Designing a minibinder against the response regulator FixJ

The target is the response regulator FixJ from Posidoniimonas corsicana, possibly a single domain of it: MPEFSKREIALLDILVGGASSRVAAAKMGLALRTIELHRRKVMDKLGAATPVQLGFKYAAWKRRNQPGPRVIPGDGAGDGGAPKRL

The starting binder, 91 residues long, is: SEEEEIEQGEKNLEELLRLIEKEPDPEVSVEFFIVQVRQVNVESPRIQRVIIRIFRLMKRKYGGEVEKIAKKYGKHGVRVLEFAKELVAAQ

Computed backbone of the complex, before any changes:
């Protein structure tokens, strides 16, 4: 079972909320290239080939490794103001 | 473009359907269904059709756990649950 650093967890939480790498970089105060390297690493750790697989497998990992209440990630980070969303 | 966004959302939801088919844990499936539905254009009939397919699959697989779990996620879970129920009822 993979282990994640605090930085990797912070990135995963942001990405699951739908944020782009650029938004994640801004939120974490890191270079875009650094975010992209971390993204590739967490993808490899979870065996995810797509962003959907990453989020799904991370949700499964959280159930096993982070007990406590689950809160749906906020959607404001990547929400370009698109209408028609719940 | 809006059409590209709808196409990508449809593909994402179809991938989610396949992941849920193999997932024994209703908590994982329901949580991520809520996350994904909140990221798509729910007014599109293409999106709605896949939401219906996923919701029906989860009800078949997990039964009453779907509603119970969705409610644990607060207003976002309730809103998605009610929307999916309305879509199915309109069939």
């Amino acid at each position: 079972m993979p282990e994640f650093s605090k930085r990797e967890i912070a990135l995963l939480d942001i990405l699951v909320g739908g944020a782009s790498s650029r938004v994640a970089a801004a939120k974490m105060g890191l270079a875009l290239r650094t975010i992209e390297l971390h993204r590739r690493k967490v993808m490899d750790k979870l065996g995810a080939a797509t962003p959907v697989q990453l989020g799904f497998k991370y949700a499964a990992w959280k159930r096993r490794n982070q007990p406590g209440p689950r809160v749906i990630p906020g959607d404001g980070a990547g929400d370009g103001g698109a209408p028609k969303r719940l | 473009s809006e059409e590209e966004e709808i196409e990508q959302g449809e593909k994402n939801l179809e991938e989610l359907l396949r992941l849920i088919e193999k997932e024994p844990d209703p908590e994982v499936s329901v949580e991520f269904f809520i996350v994904q539905v909140r990221q798509v254009n729910v007014e599109s009939p293409r999106i709605q059709r896949v939401i219906i397919r996923i919701f029906r699959l989860m009800k078949r697989k997990y039964g009453g756990e779907v509603e119970k779990i969705a409610k644990k996620y607060g207003k976002h879970g309730v809103r998605v649950l009610e929307f999916a129920k309305e879509l199915v009822a309109a069939q």

All structures and effects described here come from computation, and none has been measured by experiment.

1. Binder F32, in helix 2, lies against target V52, G55 and F56. With the change F32Y, is the binder predicted to hold the target more firmly than the starting design does?

Result: Yes, more firmly, and this variant becomes the incumbent, the best design so far. Tyrosine keeps the aromatic ring and the same partners. Its added hydroxyl makes no evident hydrogen bond to the target, so the contacts do not explain the gain.

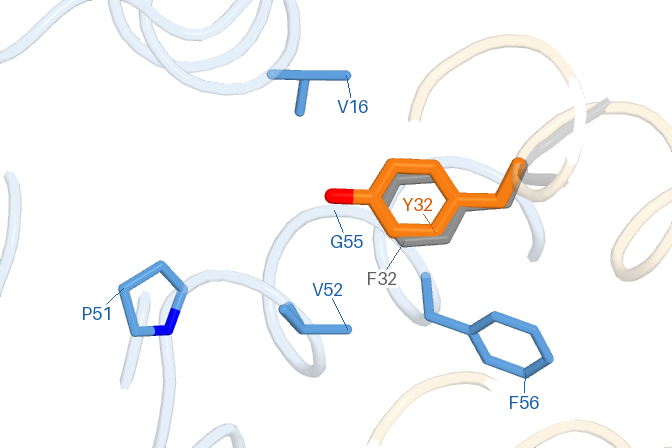
F32Y is shown with target V16, P51, V52, G55 and F56, with the old side chain gray, the new one orange and target residues blue. Dashes in these pictures mark polar contacts in a single prediction; the text counts only contacts that most of the models share.

2. Binder E15, in helix 1, hydrogen-bonds to target T50 and Q53 and rests against T50 and V52. Does E15D improve predicted binding?

Result: No, it is predicted to bind far worse. Aspartate retains the bond to T50 and the contact with V52, but loses Q53 and the packing against T50. The charge is unchanged, so the likely problem is reach: aspartate is one methylene shorter.

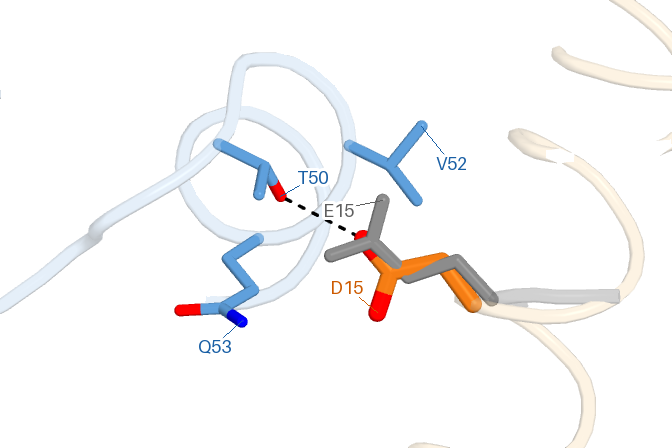
E15D is shown with target T50, V52 and Q53.

3. Binder H76, in helix 5, touches target I72 and D75. How does H76S affect the computed favourability of binding?

Result: It is essentially unaffected, and the incumbent stays. Serine gives up the ring's packing and forms a hydrogen bond to target D75, which may be a roughly even trade.

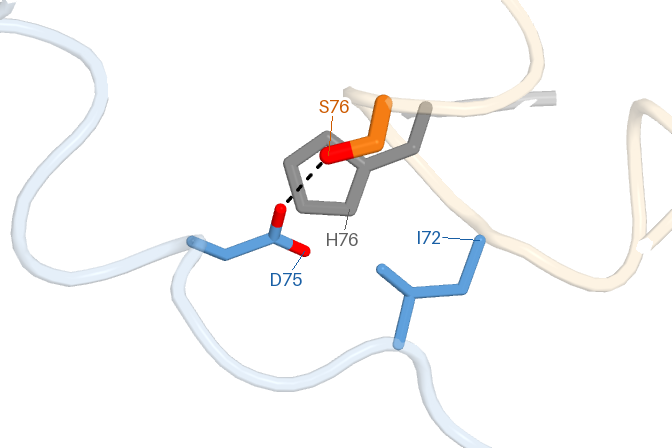
H76S is shown with target I72 and D75.

4. Binder L16, in helix 1, sits against target F56. Is the L16Y variant predicted to be worse at binding than the incumbent?

Result: Yes, far worse. Tyrosine still meets target F56, but binder I20 loses that ring, and binder V35 and H76 lose target I72. The larger, rigid side chain probably fits poorly where leucine sat and disturbs the surrounding packing.

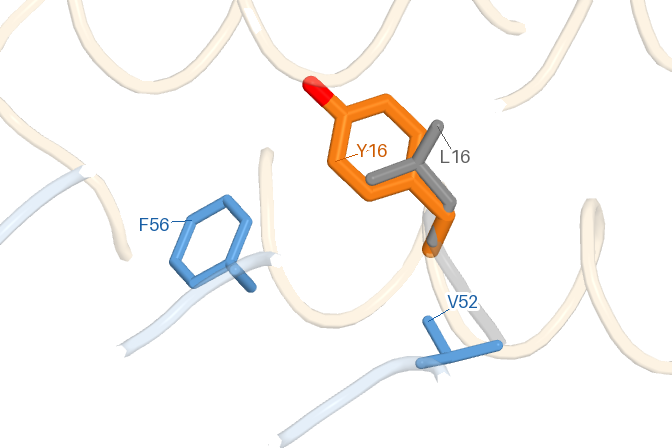
L16Y is shown with target V52 and F56.

5. Binder L16 contacts target F56, and binder H76 contacts target I72 and D75. Would a variant with L16M and H76F be a stronger or a weaker candidate?

Result: Much weaker, the prediction suggests. M16 keeps target F56, while F76 trades its partners for target L86. Binder V35 loses target I72, and binder N41 and V42 lose their hold on target K84. Either change could be responsible, though both variants that replace L16 fare badly, hinting that leucine's shape matters.

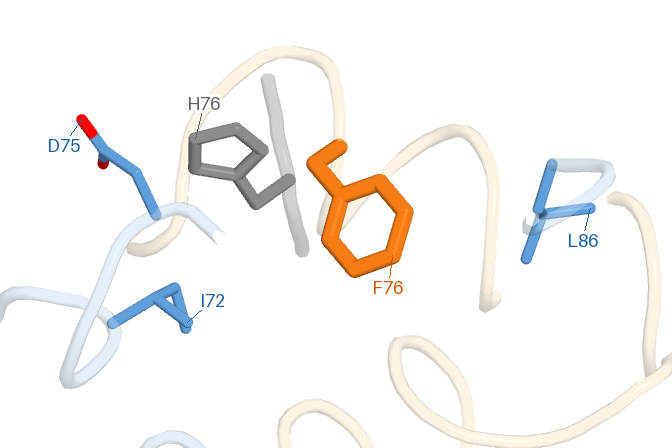
H76F is shown with target I72, D75 and L86.

6. Binder V42, in a loop, touches target L86 and makes a backbone-to-backbone hydrogen bond with target K84. With V42A, would the modelled binder hold on more firmly?

Result: No, about as firmly as before, so the change is not kept. Alanine still reaches target L86, but the backbone bond disappears, as does the contact of binder N41 with target K84. These contacts near the target's C-terminus seem to contribute little.

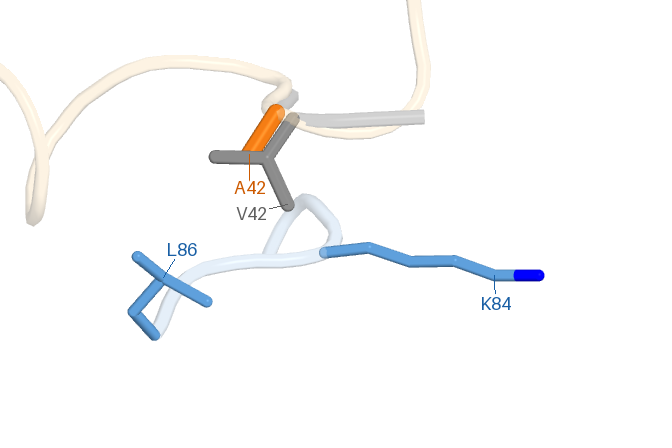
V42A is shown with target K84 and L86.

7. Binder V40, in the same loop, only grazes target K84 and R85. Does V40Y raise predicted binding?

Result: No, it stays about the same, and the incumbent stands. Tyrosine is just as loosely in touch with these residues, so its extra surface apparently finds nothing to settle against.

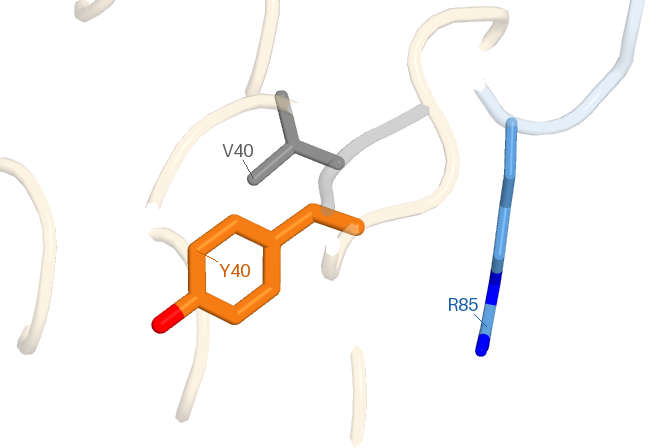
V40Y is shown with target R85.

8. Binder E15 hydrogen-bonds to target T50 and Q53, and binder Y32 covers target V52, G55 and F56. What do E15H and Y32L together do to the computed favourability of binding?

Result: It goes down sharply. The binder can no longer be placed reliably on the target, so no new contacts can be read. The variant removes both a carboxylate and an aromatic ring at positions already shown to be sensitive, and their effects cannot be separated.

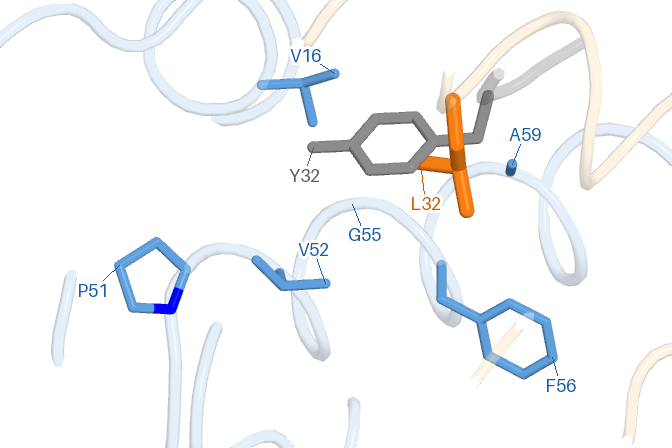
Y32L is shown with target V16, P51, V52, G55, F56 and A59.

9. Binder E31, in helix 2, forms a salt bridge with target K62, and binder H76 touches target I72 and D75. Is the variant with E31Y and H76D expected to bind worse than the incumbent?

Result: No, it is predicted to bind better, and it becomes the incumbent, carrying both changes along with F32Y. Y31 gives up the salt bridge, lies against target A59, R70 and I72, and hydrogen-bonds to the backbone of target V71. D76 keeps only target I72. Binder Y32 gains target V16, and binder R38 bonds to the backbone of target P73. In exchange, binder E27 loses its salt bridge to target R63, binder V35 its packing with target I72, and binder Q39 its bond to target V16. A ring bridging the target's helix and loop plausibly offers more than an exposed ion pair, but neither change is tested alone.

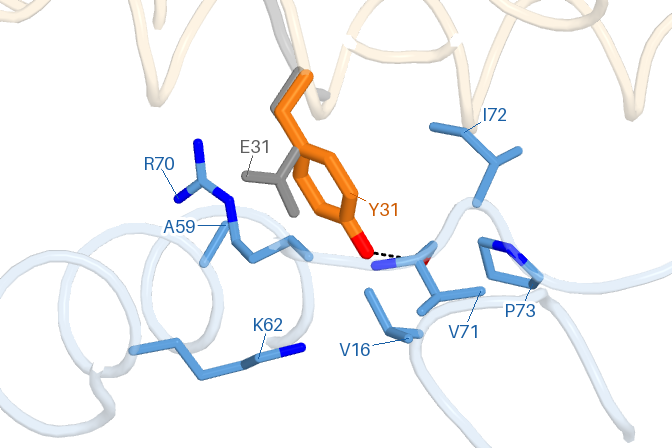
E31Y is shown with target V16, A59, K62, R70, V71, I72 and P73.

10. In helix 1, binder N12 touches target V52, and binder E15 bonds to target T50 and Q53. Would N12T with E15R make a stronger or a weaker candidate?

Result: A far weaker one, by prediction, and its position on the target is too uncertain to assign contacts. Arginine puts a long, positive hydrogen-bond donor in place of an acceptor. Every variant lacking E15 fares much worse, which points to that change, although N12T may contribute.

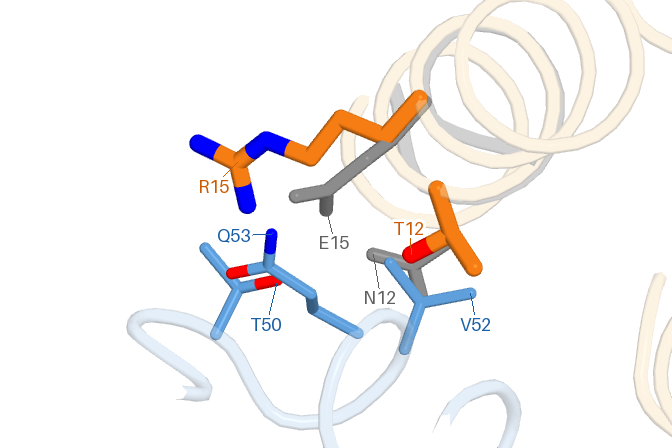
E15R and N12T are shown with target T50, V52 and Q53.

11. In helix 2, binder Y32 contacts target V16, V52, G55 and F56, while binder V35 only brushes target V16, I72 and P73. With Y32S and V35A, is the binder expected to grip more firmly?

Result: No, less firmly in the model. S32 reaches only target F56, A35 just skims target V16, and the binder shifts. Binder Y31 loses target A59, one of several contacts lost as others form. Removing the ring probably leaves a hydrophobic patch poorly covered, though V35A may share the blame.

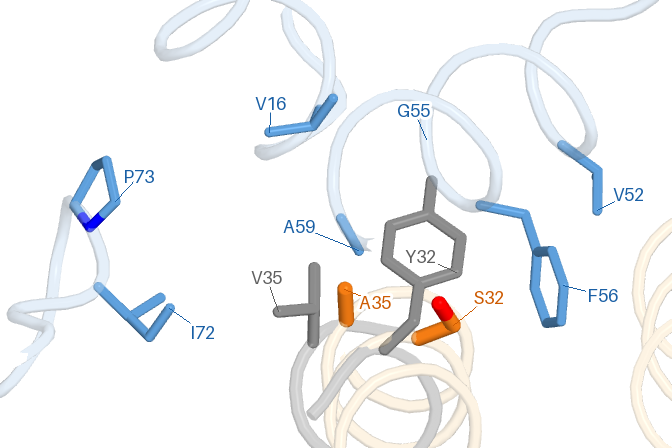
Y32S and V35A are shown with target V16, V52, G55, F56, A59, I72 and P73.

12. Binder Q39, in helix 2, hydrogen-bonds to the backbone of target G17 and, through its own backbone, to target R85. Binder A70, in helix 4, has no lasting target contact. Do Q39R and A70L improve predicted binding?

Result: No, it stays about the same, and neither is kept. R39 rests against target G17 and G18 without those bonds, and L70 stays clear of the target. Binder D25 gains packing with target R63, while binder R79 loses target L86. The new packing may offset the losses.

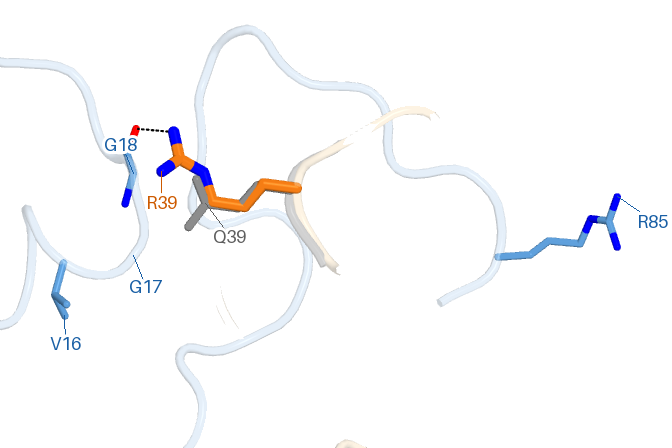
Q39R is shown with target V16, G17, G18 and R85.

13. Binder L19, in helix 1, spans target V52, Q53 and F56. How does L19V affect the computed favourability of binding?

Result: It goes down. Valine reaches only target F56. Binder V28 also loses target R63, binder Y32 loses target V16, and binder Q39 swaps its bond to target R85 for one to V16. Valine is probably too short to cover this stretch of the target's helix, and its beta-branching suits the binder's own helix less well.

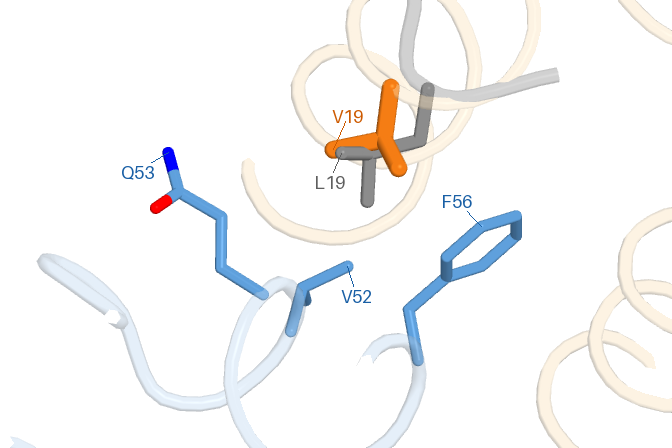
L19V is shown with target V52, Q53 and F56.

14. Binder N12 touches target V52, and binder V42 touches target L86 and bonds to the backbone of K84. Is the variant with N12L and V42A predicted to bind worse than the incumbent?

Result: Yes, worse. L12 keeps target V52 and A42 keeps target L86, but the backbone bond to K84 goes. Binder Q39 also loses its bond to target R85, and binder E43 loses target K84. V42A alone makes little difference in variant 6, so suspicion falls on N12L, though that comparison uses an earlier incumbent.

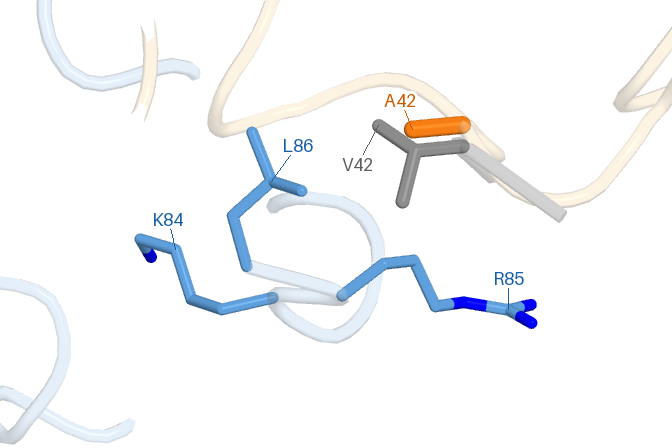
V42A is shown with target K84, R85 and L86.

15. In helix 1, binder E5 now only grazes target R85, and binder I20 sits against target F56. Would E5Q with I20Q be a stronger or a weaker candidate?

Result: Neither; it seems equivalent in the prediction, and the incumbent stays. Q5 has no persistent partner, and Q20 only brushes target F56. Binder Q39 gains a bond to target V16, while binder V42 loses its bond to target K84. Both changed positions appear peripheral.

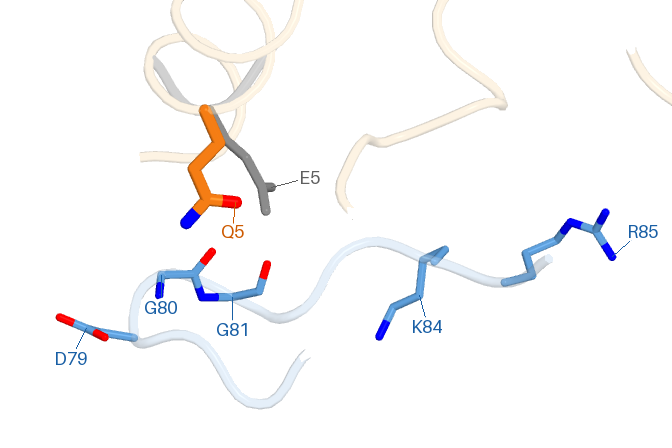
E5Q is shown with target D79, G80, G81, K84 and R85.

16. Binder L19 contacts target V52, Q53 and F56, and binder V40 lightly touches target K84 and R85. With L19M and V40A, would the modelled binder hold on more firmly?

Result: No, about as firmly as before, so the incumbent remains. M19 keeps target Q53 and F56 and exchanges V52 for K57, while A40 makes no stable contact. Binder Y32 loses target V16, and the backbone bonds to target K84 and R85 go, though binder Q39 bonds to target V16. Methionine presumably supplies the reach that valine lacks.

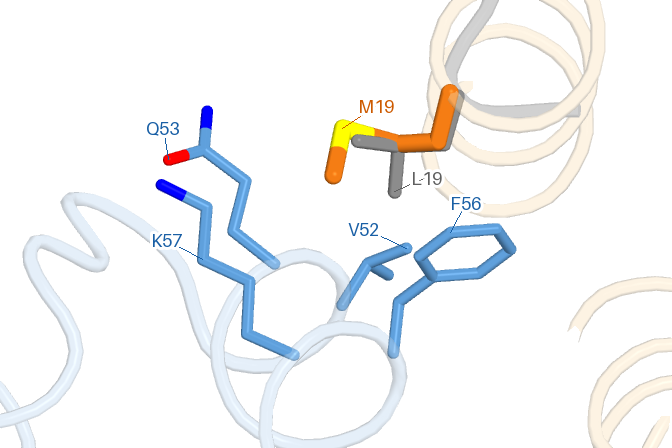
L19M is shown with target V52, Q53, F56 and K57.

The best design overall is variant 9, which carries E31Y, F32Y and H76D. It is predicted to bind far better than the starting design, with a confidently modelled interface. Its sequence is: SEEEEIEQGEKNLEELLRLIEKEPDPEVSVYYFIVQVRQVNVESPRIQRVIIRIFRLMKRKYGGEVEKIAKKYGKDGVRVLEFAKELVAAQ

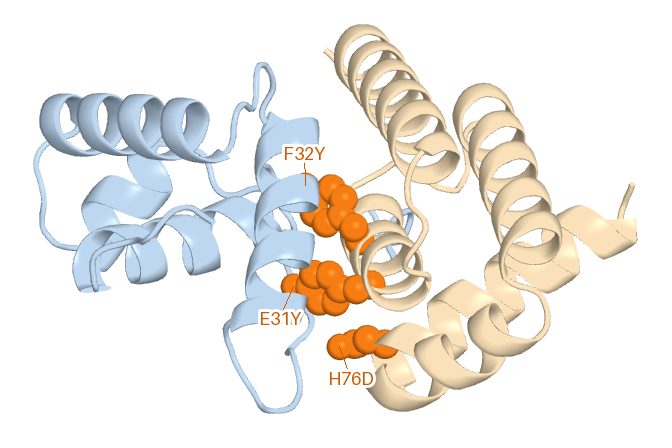
The final complex is shown with the target pale blue, the binder pale orange and the side chains that differ from the start as orange spheres.

The predictions favor a binder that covers the target's helical face around V52, G55 and F56 with well-fitted hydrophobic side chains. On the binder, that means tyrosine at 32, leucine at 16 and a long side chain, leucine or methionine, at 19. Beside this patch they favor glutamate at 15, long enough to hydrogen-bond to both target T50 and Q53. Tyrosine at binder 31, linking target A59 to the R70–I72 loop, is favored in combination with aspartate at 76. Binder V28 and Y73 also contact these surfaces, and binder R38 pairs with target D75, but none of the three is varied.

Binder positions 5, 20, 39, 40, 42 and 70 appear more forgiving of the changes tried, and serine is tolerated at 76. The predictions argue against replacing E15, putting tyrosine at 16 or shortening 19 to valine. With less certainty, because these changes come in pairs, they also disfavor losing the ring at 32, methionine at 16, phenylalanine at 76 and replacing N12.